# Fitting a minibinder to a strand and helix of SmrA

A binder at this site on SmrA, a DNA endonuclease from Shewanella, has to meet two kinds of surface at once. One is a strand, with backbone groups available for hydrogen bonding. The other is a helix on which charged and nonpolar side chains lie close together, so that covering one kind risks burying the other. All structures and binding outcomes described here were computed, not measured.

Target sequence: MVGVKPLTGSEQVRPAHNSEISASQLARNKAAQLADVLLLLTTDINLINAVEPEEVISVCRDGVQAPVFKQLSAGKYEFLSELDLHALKIRQAREALYHYIEDRYEKGERCVLIIHGKGFKSKPINALIKSFVVNWLTHLDKVLAFHSAKREHGGTGALYVMLSKSENKRTESREQNHKGSGFR

Starting 65-residue binder: DVEEVMRLEDPENDKSLVVYRRRDEGGEVSYLLQFRKRRRGRLVFSFLEEASLDEEEARRLLASR

Modelled complex:
């Protein structure tokens, strides 16, 4: 059942009201939240530090334990999904990355693979998508660390990305004092 | 502006398609199709851009990919 959309120049005619939030209203709320987050992720090439196509990327936020980052860097964490951005325009890659990270976080994934390509011939700079992806990942609060992948997973054209633990998984872990994982 | 406008599922083949509509600086509308499918034990997300799209074409693209 779909409610009325008061914020557009046209309306969906669905005769029914109930106590539930309509699917239309939920979609509008999510779109507004997305727009706010995307404003924080720049698409202005002058506001980022460009990287090189073959540059090894190694970024770790404060609070991540050194052994955990070492295992991520070595490709020791399993990942259940991957995102291929290499064929996208920058603004599309930005949204795709944000949605993917949010969705995988909600699903409880702790490590994902982001394929961005090396960009040897991209314009106006080499490694265009790679440079933006590196910048965007530093601005996503759910991203704790990332490192260039091993050759078998794309090498310097891809990143292992470590995500923070979702609230559901944190509740499950609360009762244990002896953690083998550095994900908190 | 980017917003989700369509979501198609094919659970028998473990694949799906989400379609986002976007408008660029010049007001041109385009569609970004996000495919999800399982390959060798992993979920793989990939993309296709179209200048125009209706539901019939979206279903055909999901069936073929």

In the starting model, the binder's fourth strand paired with the target through backbone hydrogen bonds, from binder Leu43 to target Leu80 and Glu82, and from binder Phe45 to target Glu82 and Asp84. Binder Phe45 and Phe47 also made nonpolar contacts spanning the target's strand and helix. Each round changed the binder and compared the result with the baseline, the best design up to that point.

## The paired strand and the sheet beside it

Round 1 changed leucine 43 to valine, and the design was inferior by the score. Besides its backbone bonds, the leucine had rested against target Ser81. With valine, no reliable pose was found. Valine has the same backbone groups, so the cause presumably lay in its shorter side chain, which branches right beside the main chain.

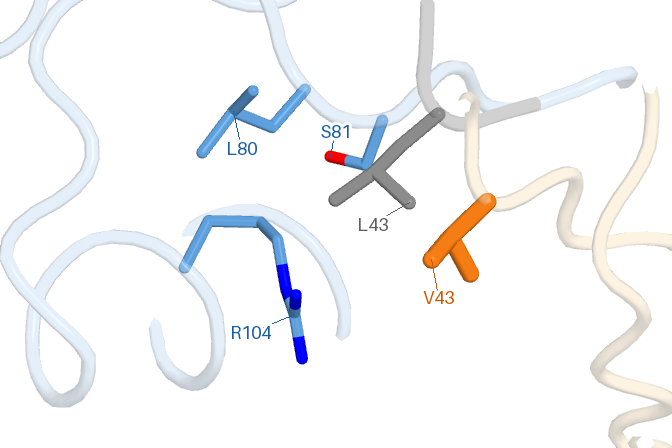
Leucine 43 to valine near target Leu80, Ser81 and Arg104, with the old side chain in gray, the new one in orange and target residues in blue. These views use one predicted model apiece and draw its polar contacts as dashes; the text follows the consensus of the predictions, so the two can differ.

Round 2 changed tyrosine 20 to phenylalanine in the second strand. This design was superior by the score and became the baseline. Neither ring touched the target consistently, but the binder shifted, and its Arg42 gained a salt bridge to target Glu82. Removing the hydroxyl may have let the sheet settle differently, although the contacts at position 20 did not explain the gain.

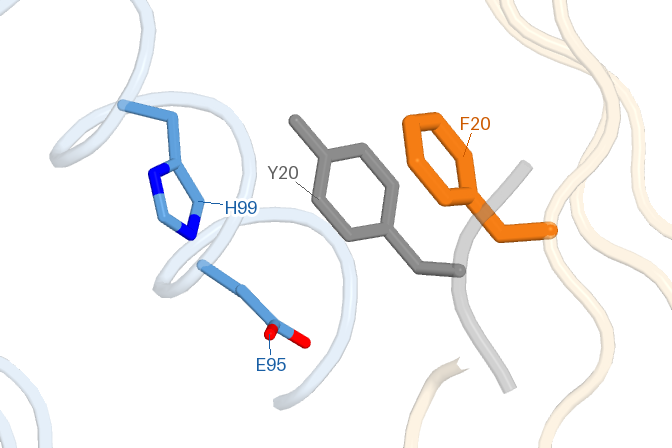
Tyrosine 20 to phenylalanine, with target Glu95 and His99.

Round 3 combined valine 44 to arginine with glutamate 49 to phenylalanine, both in the fourth strand. Far superior by the score, the pair was carried forward. Valine had only leaned on target Glu82, whereas arginine lay along Glu82 and Asp84 and formed salt bridges with both. At position 49, a salt bridge to target Lys89 and a hydrogen bond to Gln92 gave way to a ring lying against Leu88, Gln92 and Glu95.

The pose moved as well, bringing binder Phe20 and Gln34 to target His99 and binder Arg22 to Glu95, while binder Phe47 left Leu88. A positive charge suits two neighboring carboxylates, and a ring can cover both a leucine and the methylene groups of polar residues. Either change, or both, could have produced the gain.

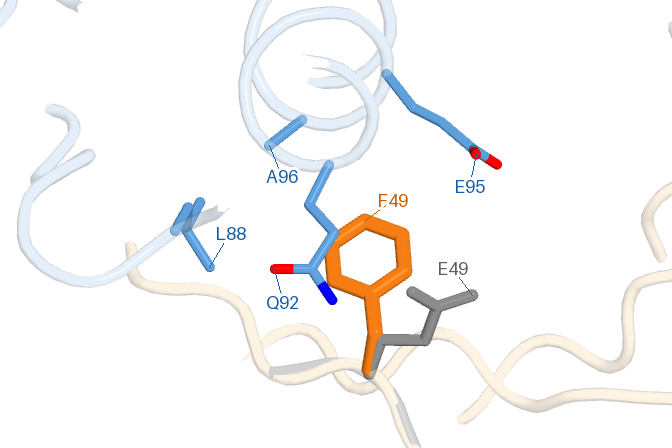
Glutamate 49 to phenylalanine among target Leu88, Gln92, Glu95 and Ala96, with the old binder laid onto the new pose.

## The nonpolar patch between strand and helix

In round 4, arginine 42 to alanine together with phenylalanine 47 to leucine gave a design far inferior by the score. Arginine had packed against target Phe79 and Leu80, which alanine hardly reached. The ring at 47 had spanned target Leu83, Ala96 and His99, while leucine met Leu88 and Ala96. The binder shifted, and its Phe20 and Gln34 also lost His99. Both changes shrank a contacting side chain, so lost packing was a likely cause, though it could not be assigned to one position.

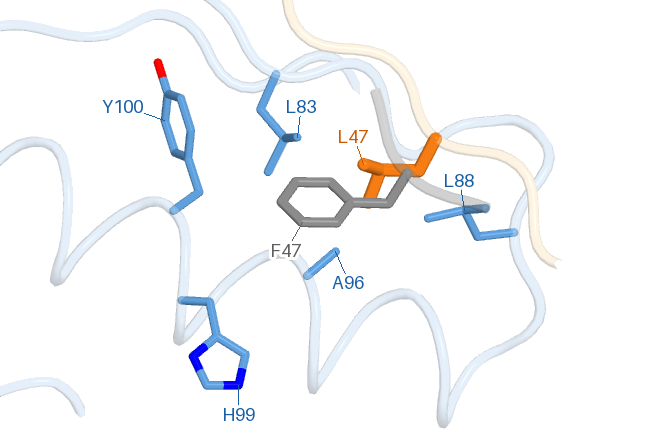
Phenylalanine 47 to leucine, with target Leu83, Leu88, Ala96, His99 and Tyr100.

Round 5 made two changes, phenylalanine 45 to tryptophan and phenylalanine 47 to methionine, and by the score the result was far inferior. Tryptophan kept the backbone bonds and the packing on target Leu83, Tyr100 and Arg104, exchanging Ser81 for Asp103. Methionine held Leu83 and Ala96 but not His99. Binder Phe20 and Gln34 again lost His99, and binder Phe49 lost Glu95. A flexible chain at 47 may have supported the sheet less well than a flat ring, but this round could not separate the two changes.

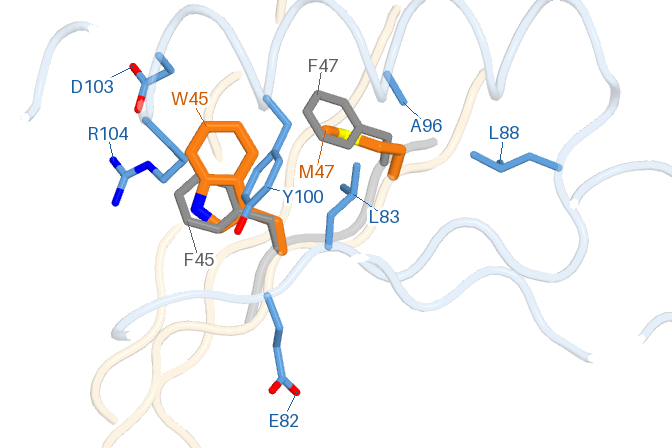
Phenylalanine 45 to tryptophan and phenylalanine 47 to methionine, with target Leu83, Ala96, Tyr100, Asp103 and Arg104.

## The acidic side chains and the helix face

Round 6 paired arginine 22 to lysine with arginine 44 to histidine. The score was about level, and the baseline stayed. From the second strand, lysine preserved the salt bridge to target Glu95. Histidine gave up both salt bridges at 44 but still lay against target Glu82 and Asp84, donating a hydrogen bond to Glu82. A close approach between two positive charges, binder Arg36 and target Arg104, also disappeared. In this combination, a polar partner for the acidic pair seemed to be enough.

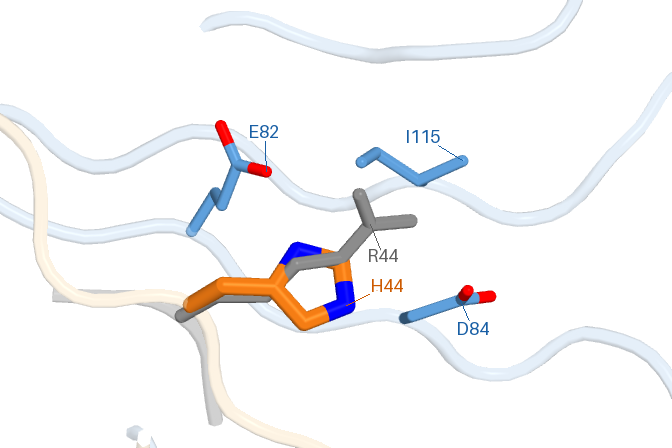
Arginine 44 to histidine, with target Glu82, Asp84 and Ile115.

Valine 2 to tyrosine and arginine 44 to leucine, tested in round 7, left the design far inferior by the score. The valine, in a loop, had only grazed target Glu95, while the arginine had engaged Glu82 and Asp84. The variant had no dependable pose from which to read new contacts. Leucine offers carboxylates neither charge nor a side-chain hydrogen bond, but the bulky tyrosine might also have interfered.

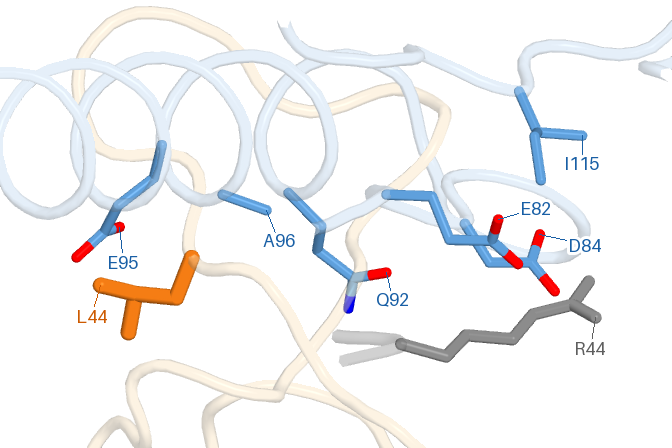
Arginine 44 to leucine near target Glu82, Asp84 and Ile115, with the variant laid onto the earlier design's pose.

Round 8 changed arginine 22 to isoleucine and phenylalanine 49 to tryptophan, which proved far inferior by the score. Isoleucine made no lasting contact, so the salt bridge to target Glu95 was gone. Tryptophan kept Gln92 and reached Lys89 but left Leu88 and Glu95, and binder Phe20 and Gln34 came away from His99. The lost charge and a poorer fit of the larger ring were both plausible causes.

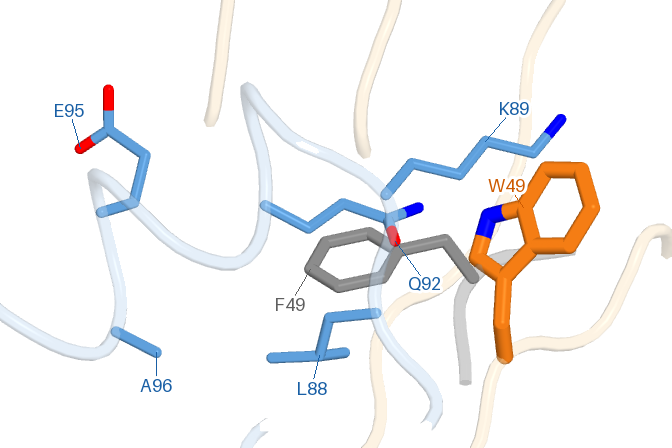
Phenylalanine 49 to tryptophan, with target Leu88, Lys89, Gln92, Glu95 and Ala96.

Round 9 changed valine 2 to arginine, and the score hardly moved. Where valine had brushed target Glu95, arginine reached His99, packing against it and forming a hydrogen bond. The cost of ordering a long side chain near the chain's end may have offset these contacts. The change was not kept.

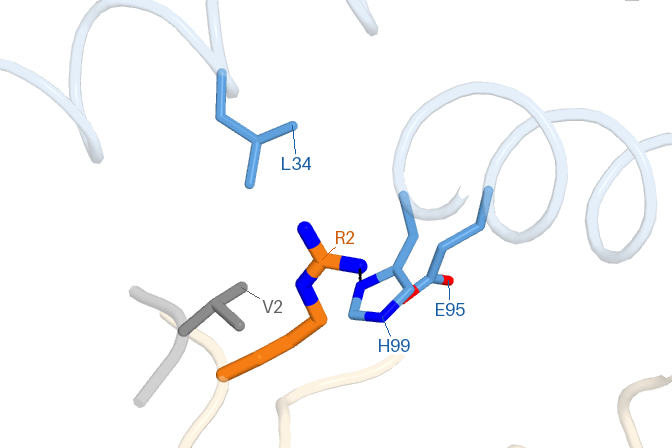
Valine 2 to arginine, with target Leu34, Glu95 and His99.

In round 10, aspartate 14 to glutamate and leucine 32 to methionine yielded a design superior by the score, which became the baseline. Position 14, in the second strand, had no consistent target contact in either form. In the third strand, leucine had scarcely touched target Glu95 and His99, whereas the longer methionine packed against both. Binder Glu25 gained packing and a salt bridge with target Arg91, while binder Gln34 lost its hydrogen bond to His99. Methionine's reach offered the more direct explanation, but neither change was tested alone.

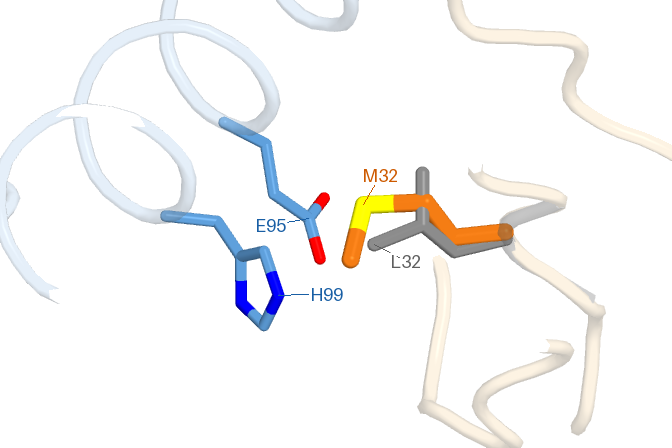
Leucine 32 to methionine, with target Glu95 and His99.

## Side chains along the paired strand

Round 11 combined leucine 43 to threonine with serine 46 to glutamine, and the outcome was far inferior by the score. In the baseline, the leucine had paired with the target backbone and touched Ser81, while the serine had barely met target Asp84. No trustworthy pose emerged for the variant, leaving either change as a possible cause.

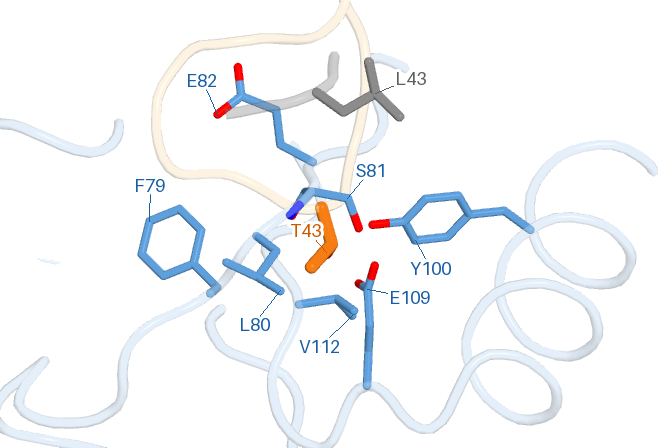
Leucine 43 to threonine near target Phe79, Leu80, Ser81 and Glu82, with the variant laid onto the earlier design's pose.

Round 12 tested leucine 43 to threonine alone. It too was far inferior by the score. Again no reliable pose replaced the leucine's contacts with target Leu80, Ser81 and Glu82, so this change was sufficient to account for the previous result. Threonine and valine are both short and branched at the beta carbon. Such residues usually suit strands, which suggested that this position depended on leucine's particular reach and shape.

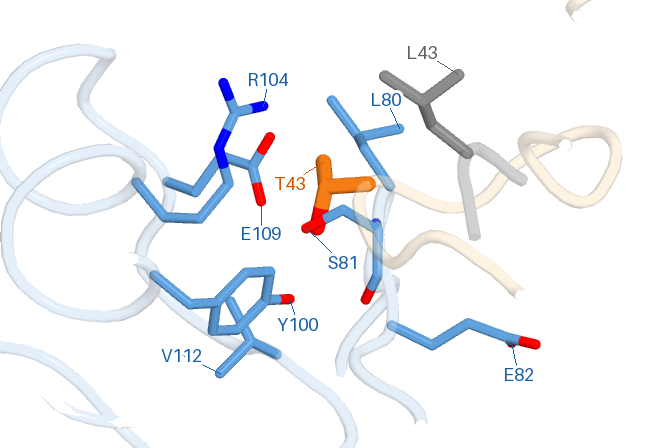
Leucine 43 to threonine alone, near target Leu80, Ser81, Glu82 and Tyr100, with the variant laid onto the earlier design's pose.

Round 13 tried serine 46 to glutamine by itself, and the score was essentially unchanged. The longer side chain lay against target Asp84 and formed a hydrogen bond with it. Such a bond may add little when it merely replaces one to water. Serine was retained.

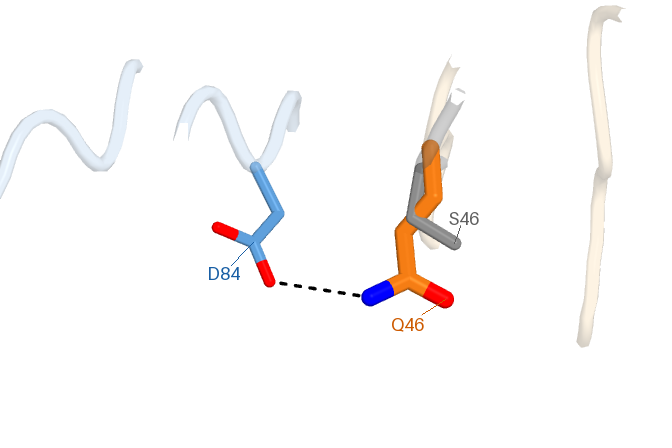
Serine 46 to glutamine, with target Asp84.

With arginine 22 to lysine and phenylalanine 45 to tryptophan, round 14 scored about even with the baseline, and neither change was adopted. Lysine again kept the salt bridge to target Glu95. Tryptophan preserved the strand pairing and most of the packing, trading target Ser81 for Asp103. Binder Gln34 regained His99, while binder Glu25 lost Arg91. The tolerance of tryptophan here made methionine 47 the likelier culprit in round 5, although the baselines differed.

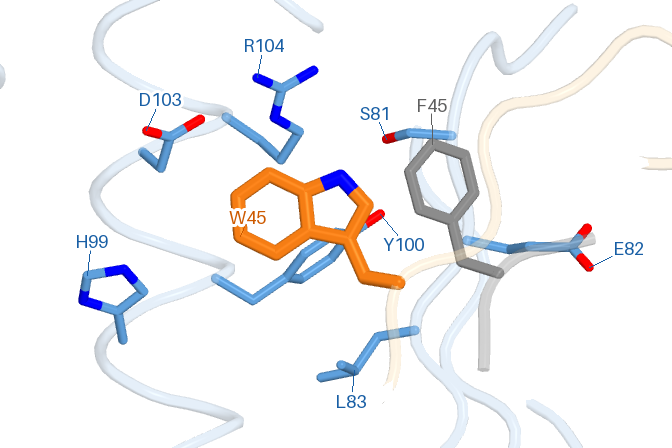
Phenylalanine 45 to tryptophan, with target Ser81, Leu83, Tyr100, Asp103 and Arg104.

## The helix around Gln92 and Glu95

Round 15 changed phenylalanine 20 to glutamine and phenylalanine 49 to arginine. By the score, this design was far inferior. Glutamine lost the ring's contact with target His99, and arginine kept only Gln92, letting go of Leu88 and Glu95. In the shifted pose, binder Met32 moved from Glu95 to Gln92, Phe47 picked up Leu88, and Glu25 lost Arg91. Replacing two rings with flexible polar chains probably weakened the packing on the helix, though their separate shares were unknown.

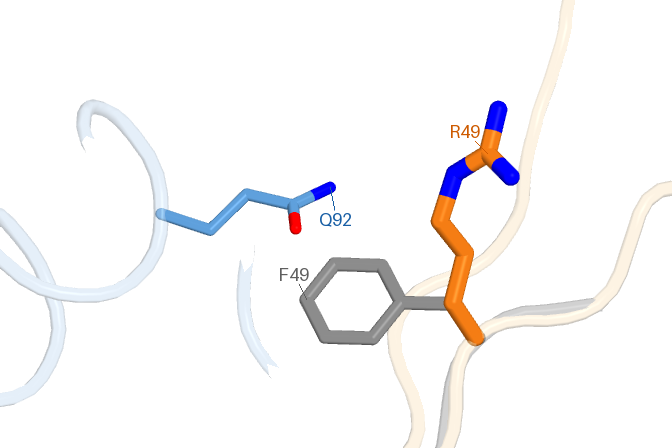
Phenylalanine 49 to arginine beside target Gln92, with the old binder laid onto the new pose.

Round 16 changed arginine 22 to valine, which was inferior by the score. The short, uncharged side chain only skimmed target Glu95, where arginine had made a salt bridge. Binder Glu25 also lost target Arg91, but that had happened in round 14 without a net penalty. Since lysine had been tolerated twice, the missing long, positive side chain was the more likely explanation.

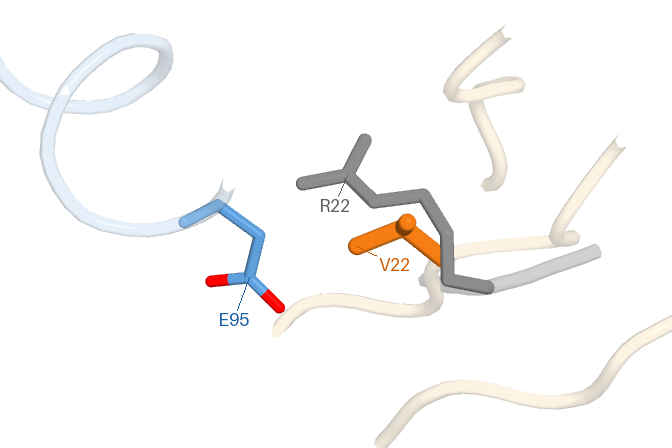
Arginine 22 to valine, with target Glu95.

## What the site asks of a binder

The best design overall came from round 10. It carried Glu14, Phe20, Met32, Arg44 and Phe49, had a confidently predicted interface, and was far superior to the start by the score.

Its sequence: DVEEVMRLEDPENEKSLVVFRRRDEGGEVSYMLQFRKRRRGRLRFSFLFEASLDEEEARRLLASR

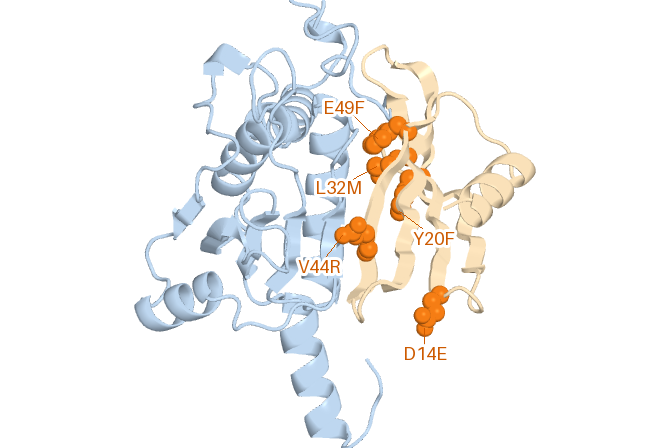
The whole final complex, with the target in pale blue, the binder in pale orange and the side chains that differ from the start as orange spheres.

The predictions favored a binder strand paired with target Leu80, Glu82 and Asp84 through positions 43 and 45. They favored leucine at 43 and an aromatic ring at 45, against target Leu83, Tyr100 and Arg104. At 44, arginine or histidine suited the target's acidic pair, and the long side chain of binder Arg42 covered Phe79 and Leu80.

Along the helix, the preferred design had phenylalanines at 20, 47 and 49 and methionine at 32, together covering target Leu88, Gln92, Glu95, Ala96 and His99. Arginine or lysine at 22 supplied a partner for Glu95. Extra hydrogen bonds from positions 2 and 46 brought no clear gain in predicted binding.

The clearest things to avoid were valine or threonine at 43 and valine at 22, each of which lowered the score on its own. Designs that replaced the phenylalanines at 20, 47 or 49, or put alanine at 42 or leucine at 44, also fared much worse in the predictions, but those changes came in pairs, so the evidence against each one was less certain.